User: How can a small protein grip a site where greasy side chains and exposed backbone lie between charged arginines? The target is D,D-heptose 1,7-bisphosphate phosphatase from Actinomycetes.

Target sequence: MSPVKAVLFDRDGTLVHDVPYNADPDRVHPVEGAREALALLRARGIRTGVVTNQSGVARGLLTDTDVRRVNHRVDELLGPFDVFAVCPHGPDDGCHCRKPQPGMVLWAAGRICTNPADLVVIGDIGADVEAARRAGAHGILVPNGQTRPEETADADHVAPDLLTAVRAVLDGPPKGRVLADERPIQEAYTADSGQGRDA

Starting minibinder: MRLRRKGSTIIVTLDSGNIILVPVNVGKSHDDEYPRVYKMVRRKLIEFGVSKKEREKVFDPVMYAFVRAFLALREEERRRQ

Computed backbone of the complex, before any changes:
Amino acid sequence: MSPVKAVLFDRDGTLVHDVPYNADPDRVHPVEGAREALALLRARGIRTGVVTNQSGVARGLLTDTDVRRVNHRVDELLGPFDVFAVCPHGPDDGCHCRKPQPGMVLWAAGRICTNPADLVVIGDIGADVEAARRAGAHGILVPNGQTRPEETADADHVAPDLLTAVRAVLDGPPKGRVLADERPIQEAYTADSGQGRDA
Amino acid sequence: MRLRRKGSTIIVTLDSGNIILVPVNVGKSHDDEYPRVYKMVRRKLIEFGVSKKEREKVFDPVMYAFVRAFLALREEERRRQ
């Protein structure tokens, strides 16, 4: 039984509201509970990091400077983070870092001197929790309106919000499928959450 | 595929019987070593004719083993100082 030593967060849709291909720091808005969640982790000496796919760079919609500028704003609002891992590649670039591949999680683990098995990755889509699984880390899905119902059904651990996910890891690796006392998951997503999202 | 570590070297034995030796150098930073190991393993897999799909199955456990080895060997080195 090992304590959780670090939490890696997806950025868009998990820590901050998703703005597709955002290059504007003034459009960075933390999700409800994010500040409190990070404060709880830091009070326990748990390291924090960000792992984010930014295919806008490969597509020419963002520069590396745009990504750094937005990440700096995230760090101002919710930091200090111990690591930012960014994948600038597109889906067909043949990298190892773009989630659901585990490269960013593995690299971040080494960077913050933490065995992957002592990490939890928290994100809003299946790619986040799959990257964790492939890295040998723990994963918690925190669904939002963009999360597909099958992603929620397939995740090993689901929490209704970021603060609940973080509270669950304060006591060690996540246990049980649903991490909070809540209505059945099918009630939460049968309102068509999986019908309109571009995959 | 089988993985074994002897000292500071990870030994990767592919199902074909081909072998990749992955030295782990804790005298260098993790930021330098992680990409070097990834690129070296990728190059060897291409030389051995391993398909892109099959290379992905090799990278996950090899890079995991590298991170674990780097951390363990770095800690051993720290204790000797």

Model: It has to cover the nonpolar surface while giving partners to the polar groups it shields from water. This design uses two helices, laid across target L106, W107 and P116, with salt bridges to target R111 and R134. The binder has 81 residues, so any higher number belongs to the target. All structures and binding outcomes here are computed, not measured.

User: What does H to M at position 30 do?

Model: H30, in the binder's first helix, rests against target W107 and G110. The change is predicted to be tolerated, with no clear gain, so the starting design stays the running best. Methionine touches G110 and R111, apparently trading one contact for a comparable one.

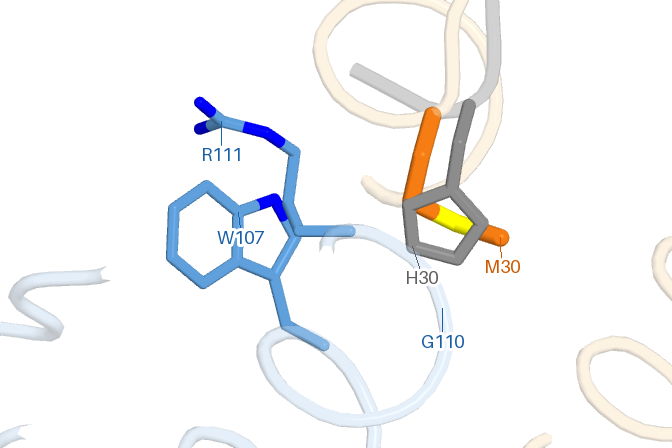
H to M at position 30 near target W107, G110 and R111, with the old side chain gray, the new one orange and target residues blue. Dashes in these pictures mark polar contacts in a single prediction; only those that persist from model to model count as bonds in the text.

User: And F to T at position 59 with D to W at position 60?

Model: Both lie in the second helix. F59 leans on target H96, while D60 hydrogen-bonds to H96, touches P102 and forms a salt bridge with R134. The pair is predicted to impair binding severely, and no reliable pose emerges. Losing a ring, losing a charge or adding bulk could each contribute.

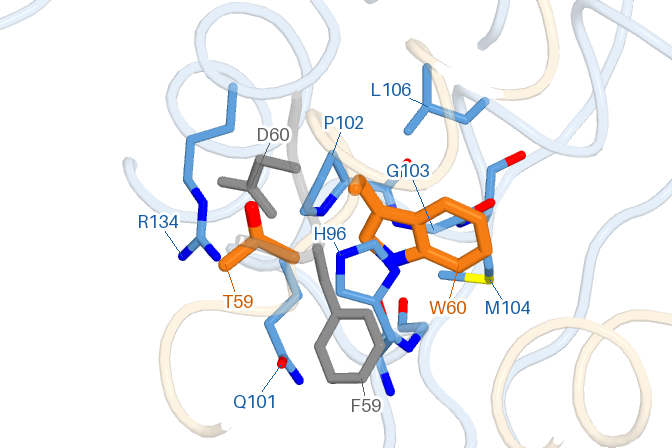
F to T at position 59 and D to W at position 60, overlaid on the earlier pose near target H96, P102 and R134.

User: What about Y to I at position 34?

Model: Y34, in the first helix, lies against target L106 and W107 and hydrogen-bonds to the backbone of G103. The modelled interaction gets much weaker, and the mutant cannot be placed with confidence. Isoleucine is hydrophobic but has neither ring nor hydroxyl, which suggests that greasiness alone is insufficient here.

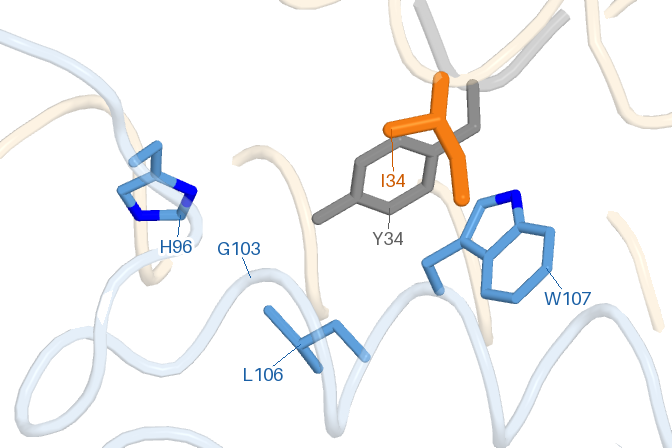
Y to I at position 34, overlaid on the earlier pose near target G103, L106 and W107.

User: How does F to Y at position 59 fare?

Model: F59 meets target H96, and adding a hydroxyl is predicted to be tolerated, leaving the running best unchanged. Tyrosine still touches H96, probably because the ring survives. Elsewhere, binder D31 gains contact with W107, while binder Y34 loses its hydrogen bond to G103, so that bond alone may not explain the value of Y34.

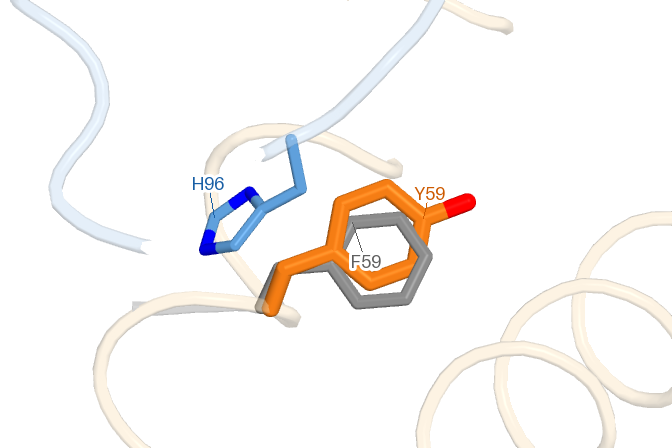
F to Y at position 59 beside target H96.

User: And Y to H at position 38?

Model: Y38 reaches target H96 from the first helix. This change is predicted to be highly damaging. Histidine keeps that contact, but binder R68 loses its hydrogen bond to target N115, and L71 also parts from N115. The smaller, more polar ring may shift how the binder sits, though the local contact does not explain so large a loss.

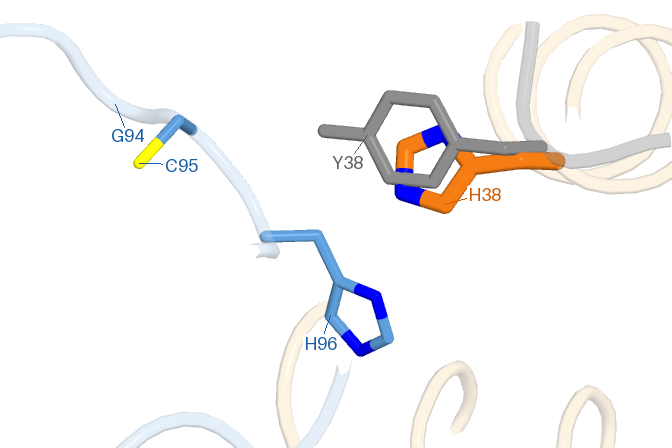
Y to H at position 38 near target G94, C95 and H96.

User: What happens with R to H at position 68?

Model: R68, in the second helix, lies along target N115 and hydrogen-bonds to it. The change is predicted to impair binding greatly. Histidine only grazes N115, and binder D60 loses its hydrogen bond to H96, although V67 picks up target A109. Histidine probably lacks the reach to stand in for arginine.

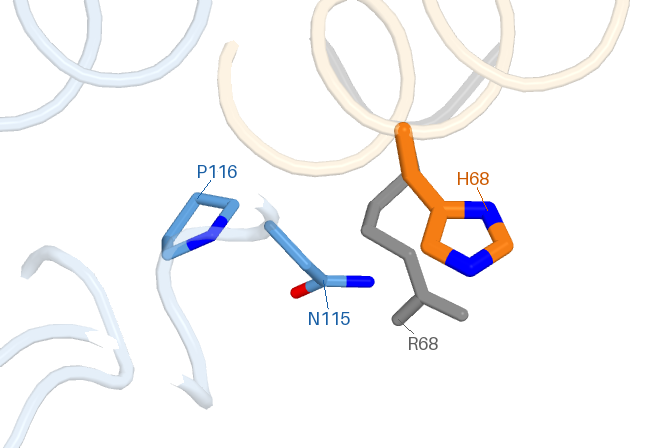
R to H at position 68 near target N115 and P116.

User: What of Y to N at position 38 with L to Y at position 71?

Model: Y38 contacts target H96, and L71, in the second helix, sits against C113, T114 and N115. The modelled interaction becomes far weaker, with no dependable arrangement of the complex. Removing one ring may cost packing and adding the other may crowd the target loop, but the effects cannot be separated.

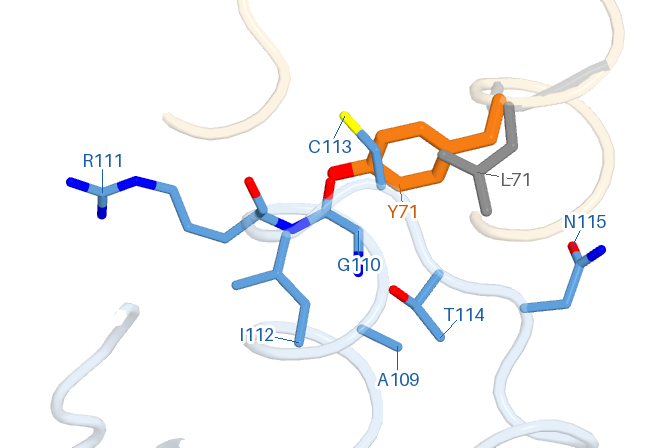
L to Y at position 71, overlaid on the earlier pose near target C113, T114 and N115.

User: And A to L at position 69?

Model: A69 is in the second helix and has no consistent contact with the target. The change is predicted to improve binding, and this mutant becomes the running best. Leucine makes no lasting contact either, but binder E56 now touches target Q101. The effect is presumably indirect, perhaps through better packing within the binder.

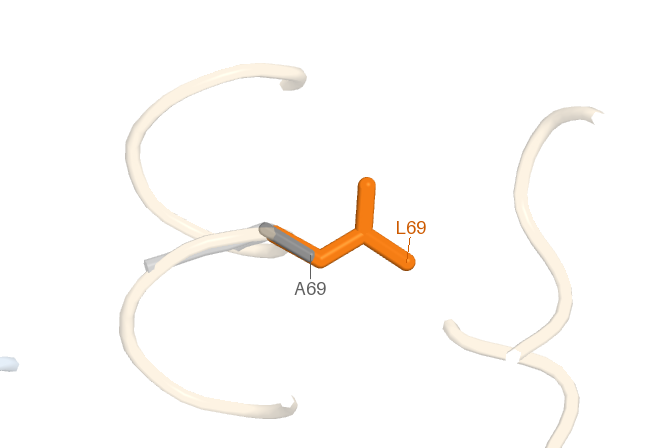
A to L at position 69, with no target residue near enough to draw.

User: What about H to W at position 30 with V to L at position 41?

Model: In the running best, H30 touches target W107, G110 and R111, while V41, also in the first helix, has no regular target partner. The pair is predicted to be advantageous, and both changes are carried forward with L69. Tryptophan keeps those contacts and adds a hydrogen bond to the backbone of W107, while L41 stays off the interface. The broad indole and its NH donor offer a plausible reason, but neither change is tested alone.

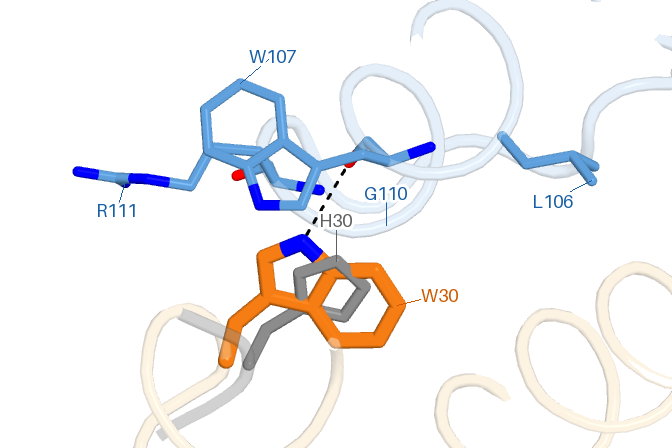
H to W at position 30 near target W107, G110 and R111.

User: How does I to E at position 19 fare?

Model: I19 sits in the binder's third strand, without a stable target contact. The modelled interaction stays about the same, and the running best keeps isoleucine. Glutamate finds no target partner either, which may be why the new charge matters little.

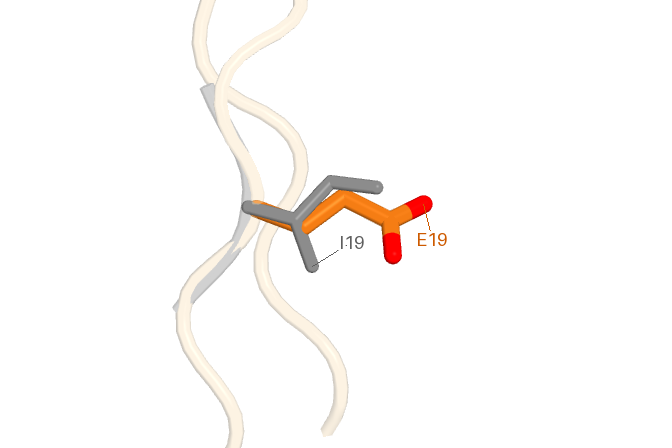
I to E at position 19, with no target residue close enough to show.

User: And W to D at position 30 with K to T at position 52?

Model: W30 covers target W107, G110 and R111 and bonds to the W107 backbone, while K52, in the second helix, just brushes D92 and G94. Together the changes are predicted to be severely damaging, and the mutant has no convincing pose. Replacing a large ring with a small acid seems the likelier cause, though the lost lysine could contribute.

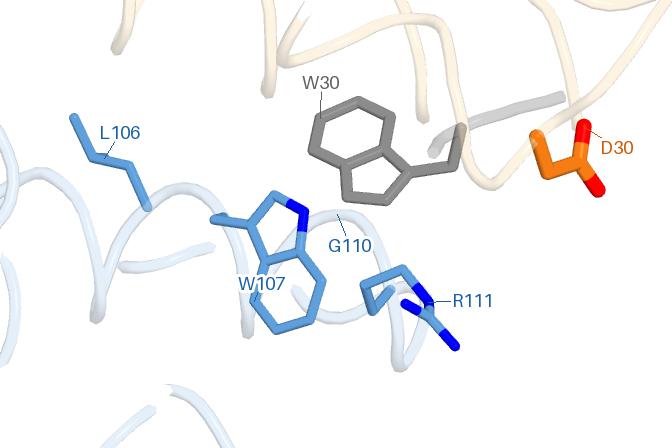
W to D at position 30 near target W107, G110 and R111.

User: What does L to Q at position 71 do?

Model: In the running best, L71 rests on target C113. The change is predicted to impair binding. Glutamine gains a hydrogen bond to the backbone of T114 but gives up C113. The new bond probably does not repay the lost nonpolar contact and the cost of stripping water from an amide.

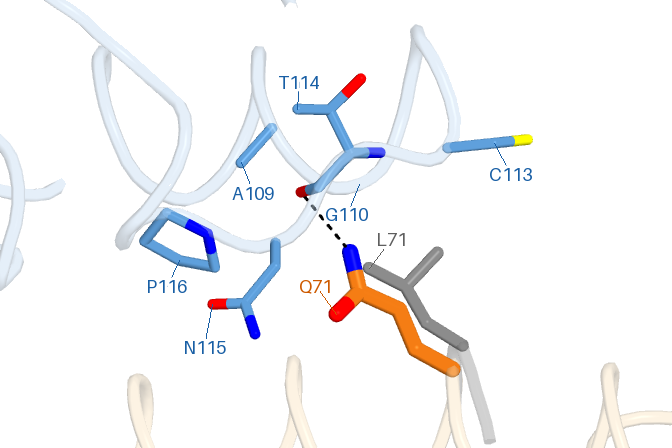
L to Q at position 71 near target C113 and T114.

User: What about R to Q at position 68 with L to H at position 71?

Model: R68 both touches and hydrogen-bonds to target N115, and L71 contacts C113. The modelled interaction gets much weaker. Glutamine retains a hydrogen bond to N115 without lying against it, while histidine meets G110 and C113. Arginine's length or charge and leucine's nonpolar character may matter more than simply keeping contact, but their shares are unknown.

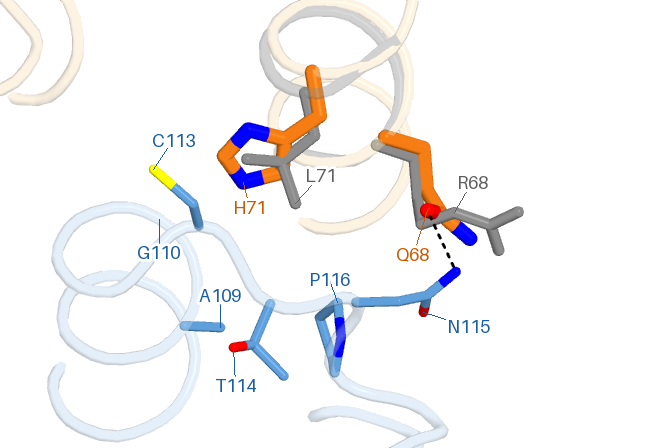
R to Q at position 68 and L to H at position 71 near target G110, C113 and N115.

User: And D to Q at position 60 with L to Y at position 71?

Model: D60 touches target P102 and pairs with R134, while L71 meets C113. This mutant is predicted to impair binding sharply, and its placement is uncertain. Neutral glutamine cannot form the salt bridge, and tyrosine may be too bulky for the target loop. Either or both could be responsible.

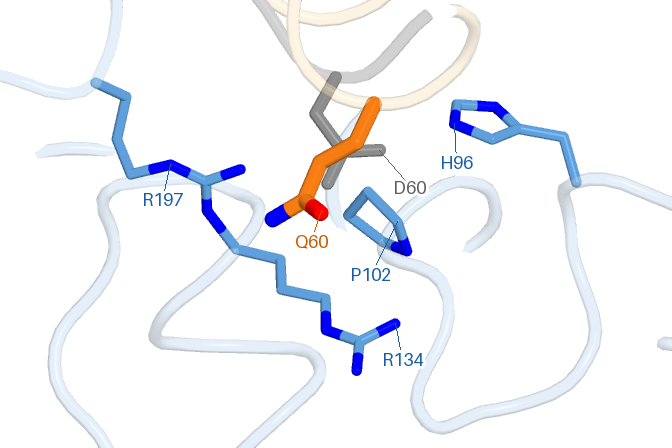
D to Q at position 60 near target H96, P102 and R134.

User: What happens with S to N at position 8?

Model: S8 lies in a binder loop with no persistent target contact. The change is predicted to be tolerated but is not carried forward. Asparagine does not engage the target either, so one small polar residue probably serves as well as another.

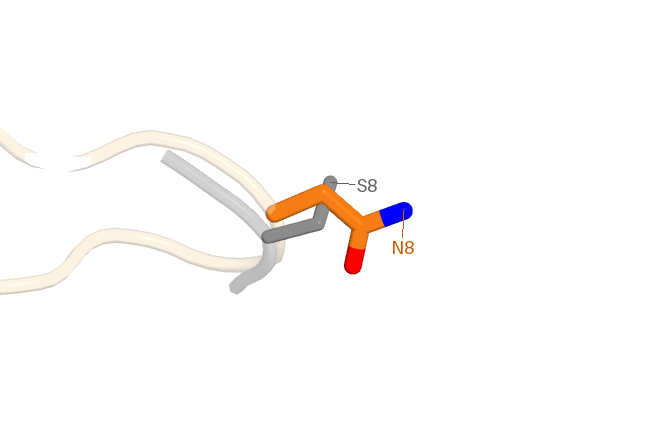
S to N at position 8, with no target residue near enough to draw.

User: Which design comes out best overall?

Model: The one carrying H to W at position 30, V to L at position 41 and A to L at position 69. It is predicted to bind better than the start, and its interface is modelled with confidence.

Final sequence: MRLRRKGSTIIVTLDSGNIILVPVNVGKSWDDEYPRVYKMLRRKLIEFGVSKKEREKVFDPVMYAFVRLFLALREEERRRQ

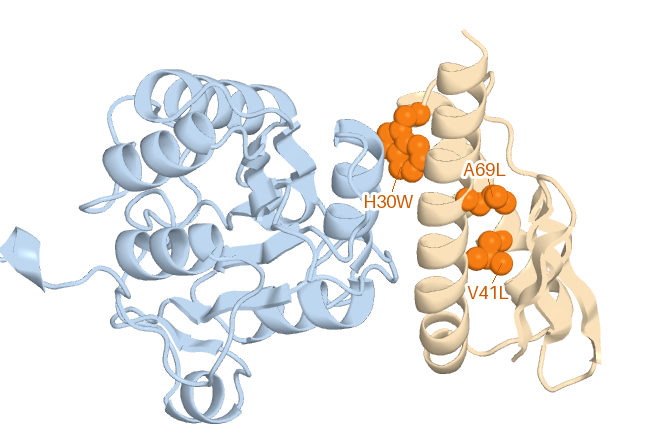
The whole final complex, with the target pale blue, the binder pale orange and side chains that differ from the start as orange spheres.

User: So what does this target want from a binder?

Model: On the first helix, the predictions favor large aromatics: W30 over target W107, G110 and R111, Y34 against G103, L106 and W107, and Y38 beside H96. On the second, they accept F or Y at position 59 against H96, and favor the long R68 along N115 and the nonpolar L71 on C113.

In the final model, binder Y64 and V67 cover target L106 and P116, while acids meet the arginines, D31 pairing with R111, and E56 and D60 with R134. None of these is changed alone, so their individual importance is inferred. Away from the interface, leucine is favored at position 69, and at position 41 in company with W30.

The predictions argue against shrinking the tyrosines at positions 34 and 38, shortening R68 or making position 71 polar. Less certainly, since the evidence comes from paired changes, they also disfavor a small acid at position 30 and the loss of the acid at position 60.